Mutations in a minibinder against a TIGR04338 family metallohydrolase

The starting design is a 91-residue minibinder, mostly helical with a short C-terminal strand, modeled on a TIGR04338 family metallohydrolase from Actinomycetota. All structures here are computed, so every effect on binding is a prediction and not a measurement.

Target sequence: MTSNAAADDPHRDVVYASENQALPSGGRHFARFADLEAYVESVLAGSWWDREFPAAPIEVQLIRRSRSATFSAAAVDRTGEEAAIWIRDGSWDAVTVVHELAHVGSAQHVASPDPTGPHGQEFATALLLLWREFLGLHAYGALLSGFDDHGVPYRRARLF

Starting binder sequence: GFDREEIALEVAISLIVFLEQVLENRRKGNKERIREVADTYGEEFKDNDIAKKLFDEVVDAIDDEEKMKKVAKKIKKKFEELSEDFVLFPV

The two are predicted to dock like this:
Amino acid sequence: MTSNAAADDPHRDVVYASENQALPSGGRHFARFADLEAYVESVLAGSWWDREFPAAPIEVQLIRRSRSATFSAAAVDRTGEEAAIWIRDGSWDAVTVVHELAHVGSAQHVASPDPTGPHGQEFATALLLLWREFLGLHAYGALLSGFDDHGVPYRRARLF
Amino acid sequence: GFDREEIALEVAISLIVFLEQVLENRRKGNKERIREVADTYGEEFKDNDIAKKLFDEVVDAIDDEEKMKKVAKKIKKKFEELSEDFVLFPV
């Protein structure tokens, strides 16, 4: 039985608002899709990813979406062996791709589905961990503050 | 893999997000917001005949409870079928 992810996604807007507040530039911008692919590969091949998300896939395909697409997206196959991230052509920046990596990393982090939705506690924890490691301590602190201000749940024990 | 013959996974994700935003705003009685949502998403579906037809059915059903139930069931069924093989993250 699958959930209706859009209807059960109460934190989506406040997560995006927190990201925009914390790093409105989007962080590093990539001029070529291959540079974005290399960035993602560097994260997935690194020891940090293997340590923090040991059950998550490292075989992740990046796929372009047209600039007219409404948003980027992610999917993880049910075996957990591979994932795809679709990035719209207008959004080749670190904040966008790290957001999707948080979905991939958090999809395998819990024994059961996150009852707080696709942008709930497990996602938010993964996103904070990724920001701390890859987007810098200042941006991380701002994101954390935004999550506190907007009531986004996360696992404090994983961060402190 | 992640290629699908009928509707690409990311387009299916966009359809379910669009539907849920329409349903939420319809429940709130916010018809102007529904039009804005439809204008935002309409360009995304224009190049996929199946998705475009479903999008148009949702737009045509805004003021028709029975039509809306029918098209919502079609879209949710497709999303559920894809969810059997994938964990999907609409953003």

The binder's first helix lies across a target sheet and an adjoining loop, touching Trp86, Arg65 and Phe71 among others. Its second helix meets the same loop around target Thr70. Its C-terminal strand pairs with the target's backbone at Ala74 and Val76.

Variant 1. The mutation p.Glu84Tyr falls in the binder's fourth helix, where the glutamate only grazes target Arg78. It seems to hurt predicted binding. The model cannot place the variant reliably, so there are no new contacts to read. Losing a negative charge near an arginine may matter, but so faint a contact is a thin explanation.

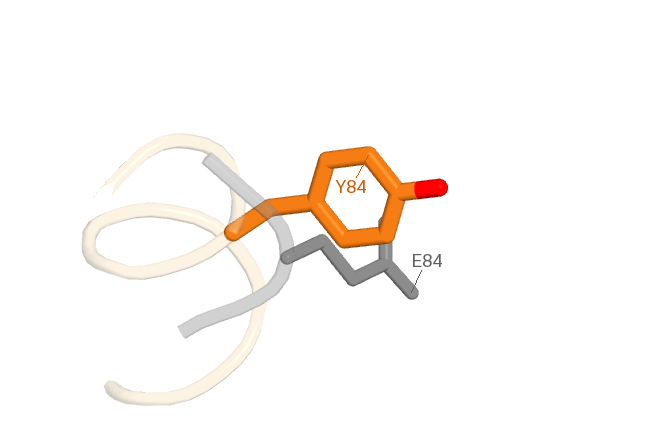
Close-up of p.Glu84Tyr with the old side chain gray and the new one orange; target residues, blue in these views, are too distant to appear here. These views use one predicted model apiece and draw its polar contacts as dashes; a bond that most other predictions lack is treated as absent in the text.

Variant 2. Phe89, in the binder's strand, forms backbone hydrogen bonds with target Ala74 and rests against Ala74, His103 and Ala107. When introduced into this binder, p.Phe89Val is predicted to impair binding, and no dependable pose emerges. Valine suits a strand but is probably too short to fill the space between the target's sheet and helix. Phe89 stays.

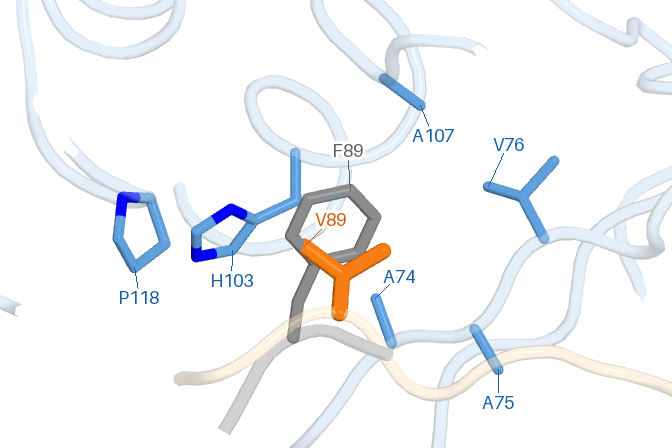
Position 89 in p.Phe89Val, with target Ala74, His103, Ala107 and Pro118.

Variant 3. The mutation p.Phe2Tyr adds a hydroxyl to a binder ring that lies on target Ala75, Glu82, Ala83 and Ala84. This change at the start of the first helix disfavors binding in the model and leaves the docking uncertain. The alanine-rich patch may offer the hydroxyl neither room nor a hydrogen-bonding partner.

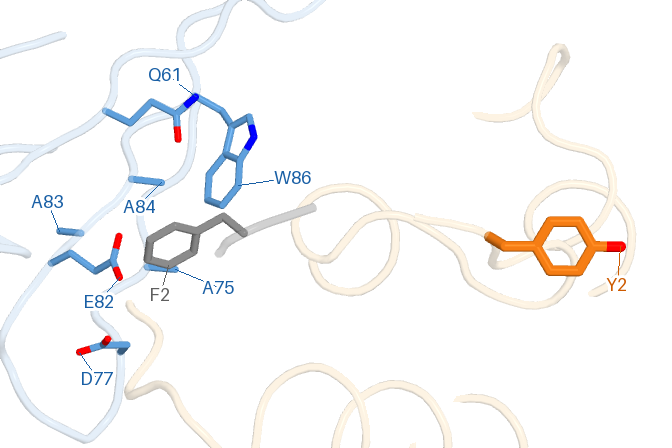
The p.Phe2Tyr variant laid onto the earlier pose, with target Ala75, Glu82, Ala83 and Ala84.

Variant 4. In p.Phe86Met, a flexible chain replaces the binder ring that leans on target Asp77. Next to the best design so far, still the starting one, the variant is predicted to bind worse. Its placement is unreliable. The rigid ring may help brace the beginning of the binder's strand, which a single target contact would not reveal.

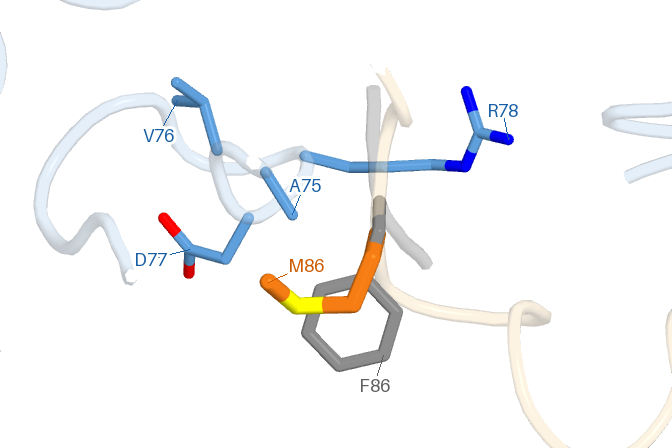
Position 86 in p.Phe86Met, near target Val76, Asp77 and Arg78.

Variant 5. The mutation p.Glu84Phe puts a nonpolar ring in place of the binder glutamate that brushes target Arg78. The computed result is much weaker binding, with no trustworthy pose. Both aromatic replacements remove the charge and add bulk, but the contacts do not explain why phenylalanine costs so much.

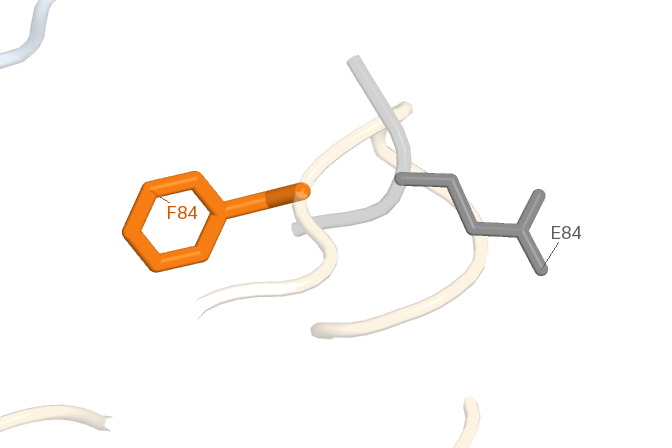
The p.Glu84Phe variant laid onto the earlier pose, with no target residue near enough to draw.

Variant 6. With p.Phe2Val, a small branched side chain replaces the binder ring covering target Ala75 and residues 82 to 84. This seems to hurt predicted binding, and the model finds no settled arrangement. Valine probably covers too little of the patch. Together with the tyrosine result, this suggests a need for a side chain that is both large and nonpolar.

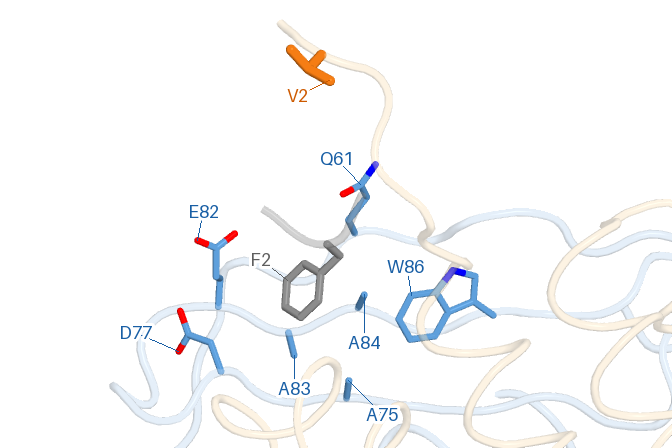
The p.Phe2Val variant laid onto the earlier pose, with target Ala75, Glu82, Ala83 and Ala84.

Variant 7. The mutation p.Phe89Trp enlarges the binder ring that sits against target Ala74, His103 and Ala107. Once introduced, it impairs modeled binding, and the pose cannot be trusted. With both a smaller and a larger residue losing ground, the site appears closely matched to phenylalanine.

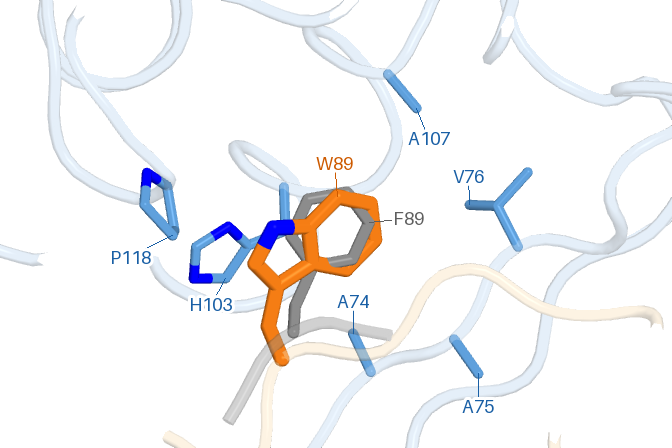
Position 89 in p.Phe89Trp, with target Ala74, His103, Ala107 and Pro118.

Variant 8. Binder Val87 pairs through its backbone with target Val76 and touches Arg78. The mutation p.Val87Lys, within the binding strand, has an essentially neutral influence on predicted binding. Lysine keeps the pairing and the Arg78 contact, reaches target Ala107, and hydrogen bonds to the backbone of Ala107 and Val110. It also brings a positive charge close to Arg78, which may cancel those gains. Valine is kept.

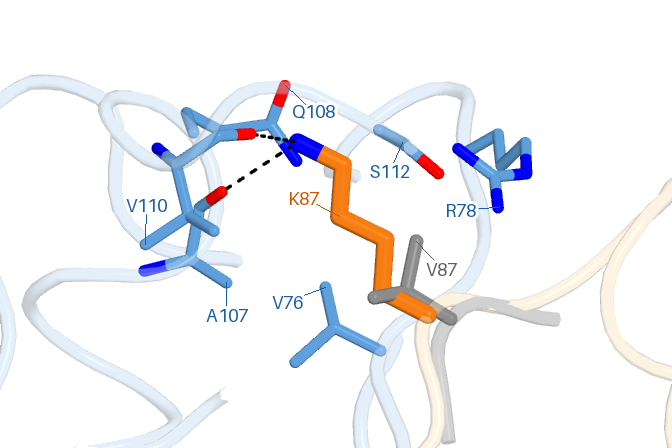
Position 87 in p.Val87Lys, with target Val76, Arg78, Ala107 and Val110.

Variant 9. The mutation p.Thr40Ile alters a residue in the binder's second helix that makes only glancing contact with target Thr70. Next to the best design so far, the variant is expected to bind about equally well. Isoleucine does settle against Thr70, but a little extra contact with a polar loop residue apparently adds little. The mutation is not carried forward.

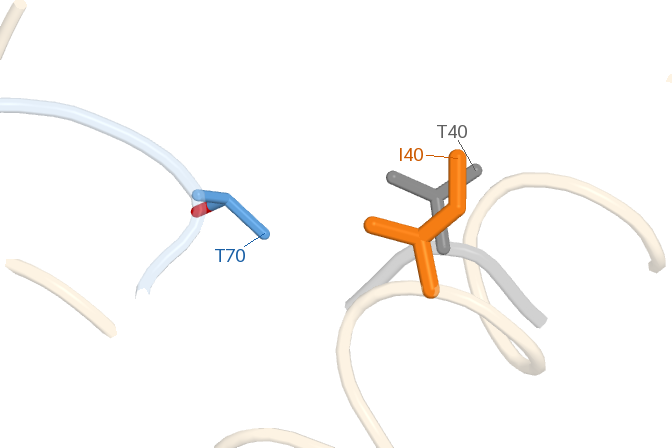
Position 40 in p.Thr40Ile, beside target Thr70.

Variant 10. In p.Glu84Met, the binder glutamate at the fringe of target Arg78 becomes an uncharged, flexible chain. The calculation gives weaker binding and no credible docking. Aromatic bulk therefore cannot be the whole problem at this position. All three replacements remove an acid and add hydrophobic surface, so charge or polarity may matter, though the contacts leave this unresolved.

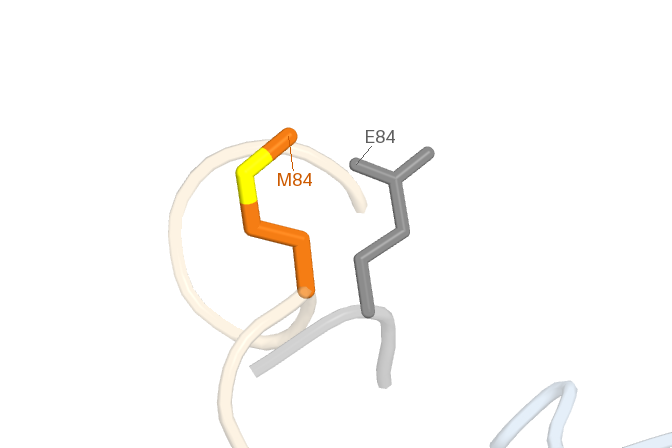
Position 84 in p.Glu84Met, with no target residue within drawing distance.

Variant 11. The mutation p.Ser14Ala removes a hydroxyl in the binder's first helix that hydrogen bonds to target Arg65. It seems not to matter for predicted binding. Alanine touches target Phe71 instead, and binder Val87 gains contact with target Val110. The hydrogen bond may be worth little, or the new packing may compensate for it. Serine remains, and the starting design is still the best so far.

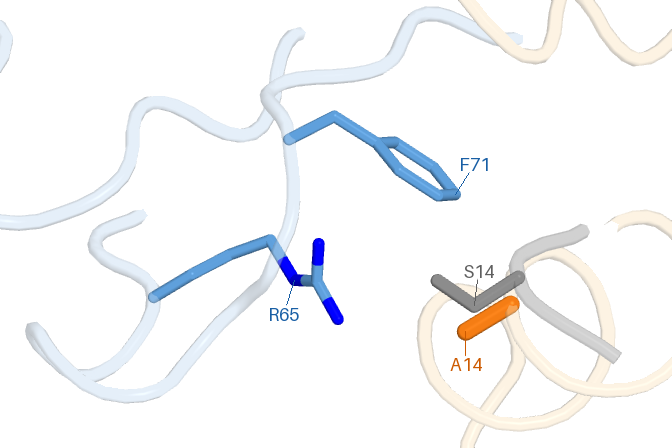
Position 14 in p.Ser14Ala, with target Arg65 and Phe71.

Variant 12. Glu6, in the binder's first helix, has no consistent contact with the target. When introduced into this binder, p.Glu6Leu greatly improves predicted binding. Leucine nestles against target Ile63 and Trp86, probably covering a hydrophobic patch that a charged side chain could not use. Three packing contacts disappear, those of binder Glu10, Tyr41 and Glu44 with target Arg65, Thr70 and Ala69 respectively, but the gain evidently outweighs them. This becomes the best design so far.

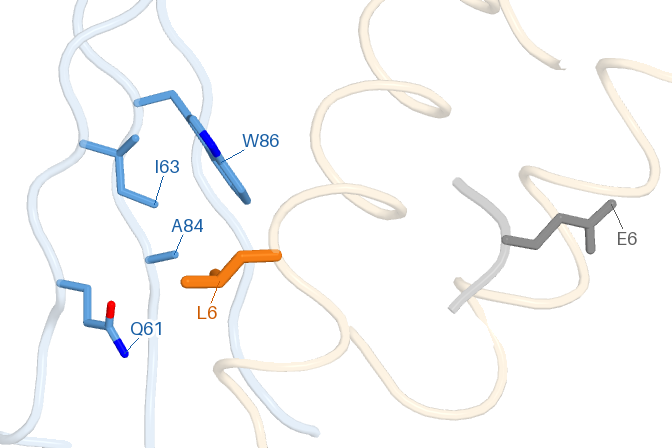
The p.Glu6Leu mutation with the old binder laid onto the new pose, showing target Ile63, Ala84 and Trp86.

Variant 13. On the Leu6 background, p.Val91Phe changes the binder's last residue, which rests on target Phe71. This mutation favors binding in the model. The ring lies against target Arg12, while the residue's backbone hydrogen bonds to target Tyr16, His99, His103 and His119. Binder Thr40 also gains contact with target Ser68. An aromatic face suits arginine's flat, charged end, and may hold the terminus where its backbone can reach these polar partners. Phe91 is carried forward.

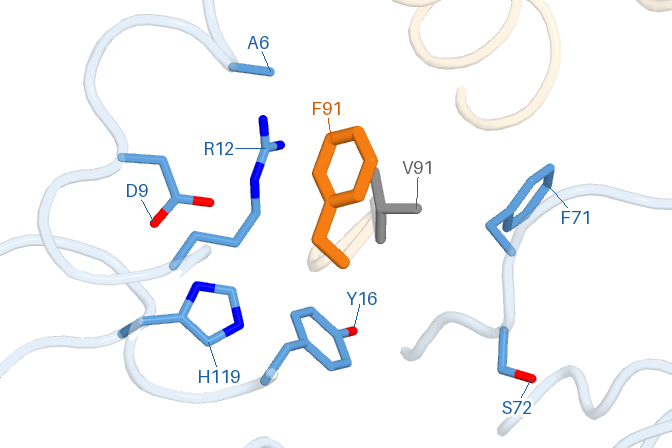
Position 91 in p.Val91Phe, with target Arg12, Tyr16, Phe71 and His119.

Variant 14. In the design carrying Leu6 and Phe91, binder Ile13 touches target Phe71, Ala73 and Trp86 from the first helix. Next to that design, the p.Ile13Met variant is predicted to bind better. Methionine keeps Ala73 and Trp86 but gives up Phe71, so added contacts do not explain the gain. Its unbranched, flexible chain may fit the sheet more comfortably, and it generally suits a helix well. Met13 joins the best design so far.

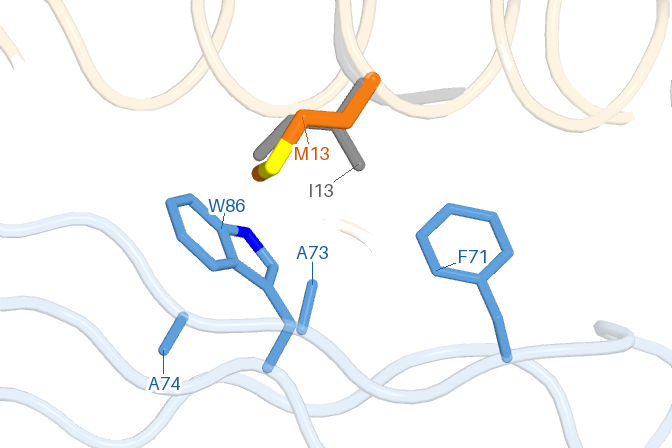
Position 13 in p.Ile13Met, with target Phe71, Ala73 and Trp86.

Variant 15. The mutation p.Ser83Thr adds a methyl group in the binder's fourth helix, where the serine's backbone hydrogen bonds to target Arg78. Computed binding is weaker. Threonine only skims Arg78, and the backbone of binder Phe86 bonds to that arginine instead. Binder Tyr41 and Leu88 gain contact with target Thr70 and Ala75, while binder Phe2 and Ser14 lose target Asp77 and Phe71, respectively. The branched side chain may disturb the turn from helix into strand and shift the binder. Serine is kept.

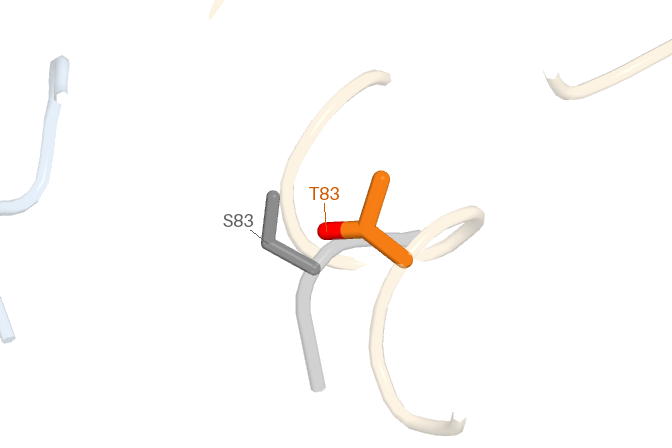
Position 83 in p.Ser83Thr, with no target residue close enough to show.

The best design overall is p.Glu6Leu/p.Ile13Met/p.Val91Phe. It is predicted to bind far better than the starting design, and its interface is modeled with confidence.

Final binder sequence: GFDRELIALEVAMSLIVFLEQVLENRRKGNKERIREVADTYGEEFKDNDIAKKLFDEVVDAIDDEEKMKKVAKKIKKKFEELSEDFVLFPF

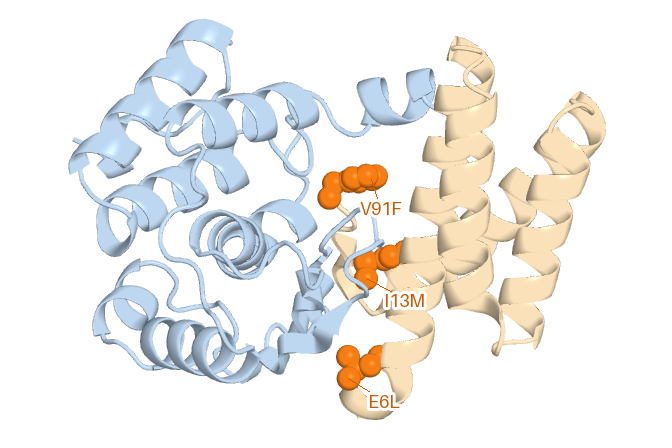
The final complex, with the target pale blue, the binder pale orange and the side chains that differ from the start as orange spheres.

For this target, the predictions favor a helix that lays nonpolar side chains on the sheet. Binder Leu6 on target Ile63 and Trp86 brings the largest gain, Met13 suits Ala73 and Trp86, and Phe2 covers the alanine-rich patch. Beside these, binder Glu10 and Glu44 form salt bridges with target Arg65, although neither was varied.

The predictions also favor a strand paired with target Ala74 and Val76, with phenylalanine at binder positions 86 and 89, and a terminal Phe91 against target Arg12. Binder positions 14, 40 and 87 each tolerate the one alternative tried, without clear benefit. The changes to avoid, by these models, are valine or tyrosine at binder position 2, valine or tryptophan at 89, methionine at 86, threonine at 83, and hydrophobic replacements for Glu84, even though that residue hardly meets the target.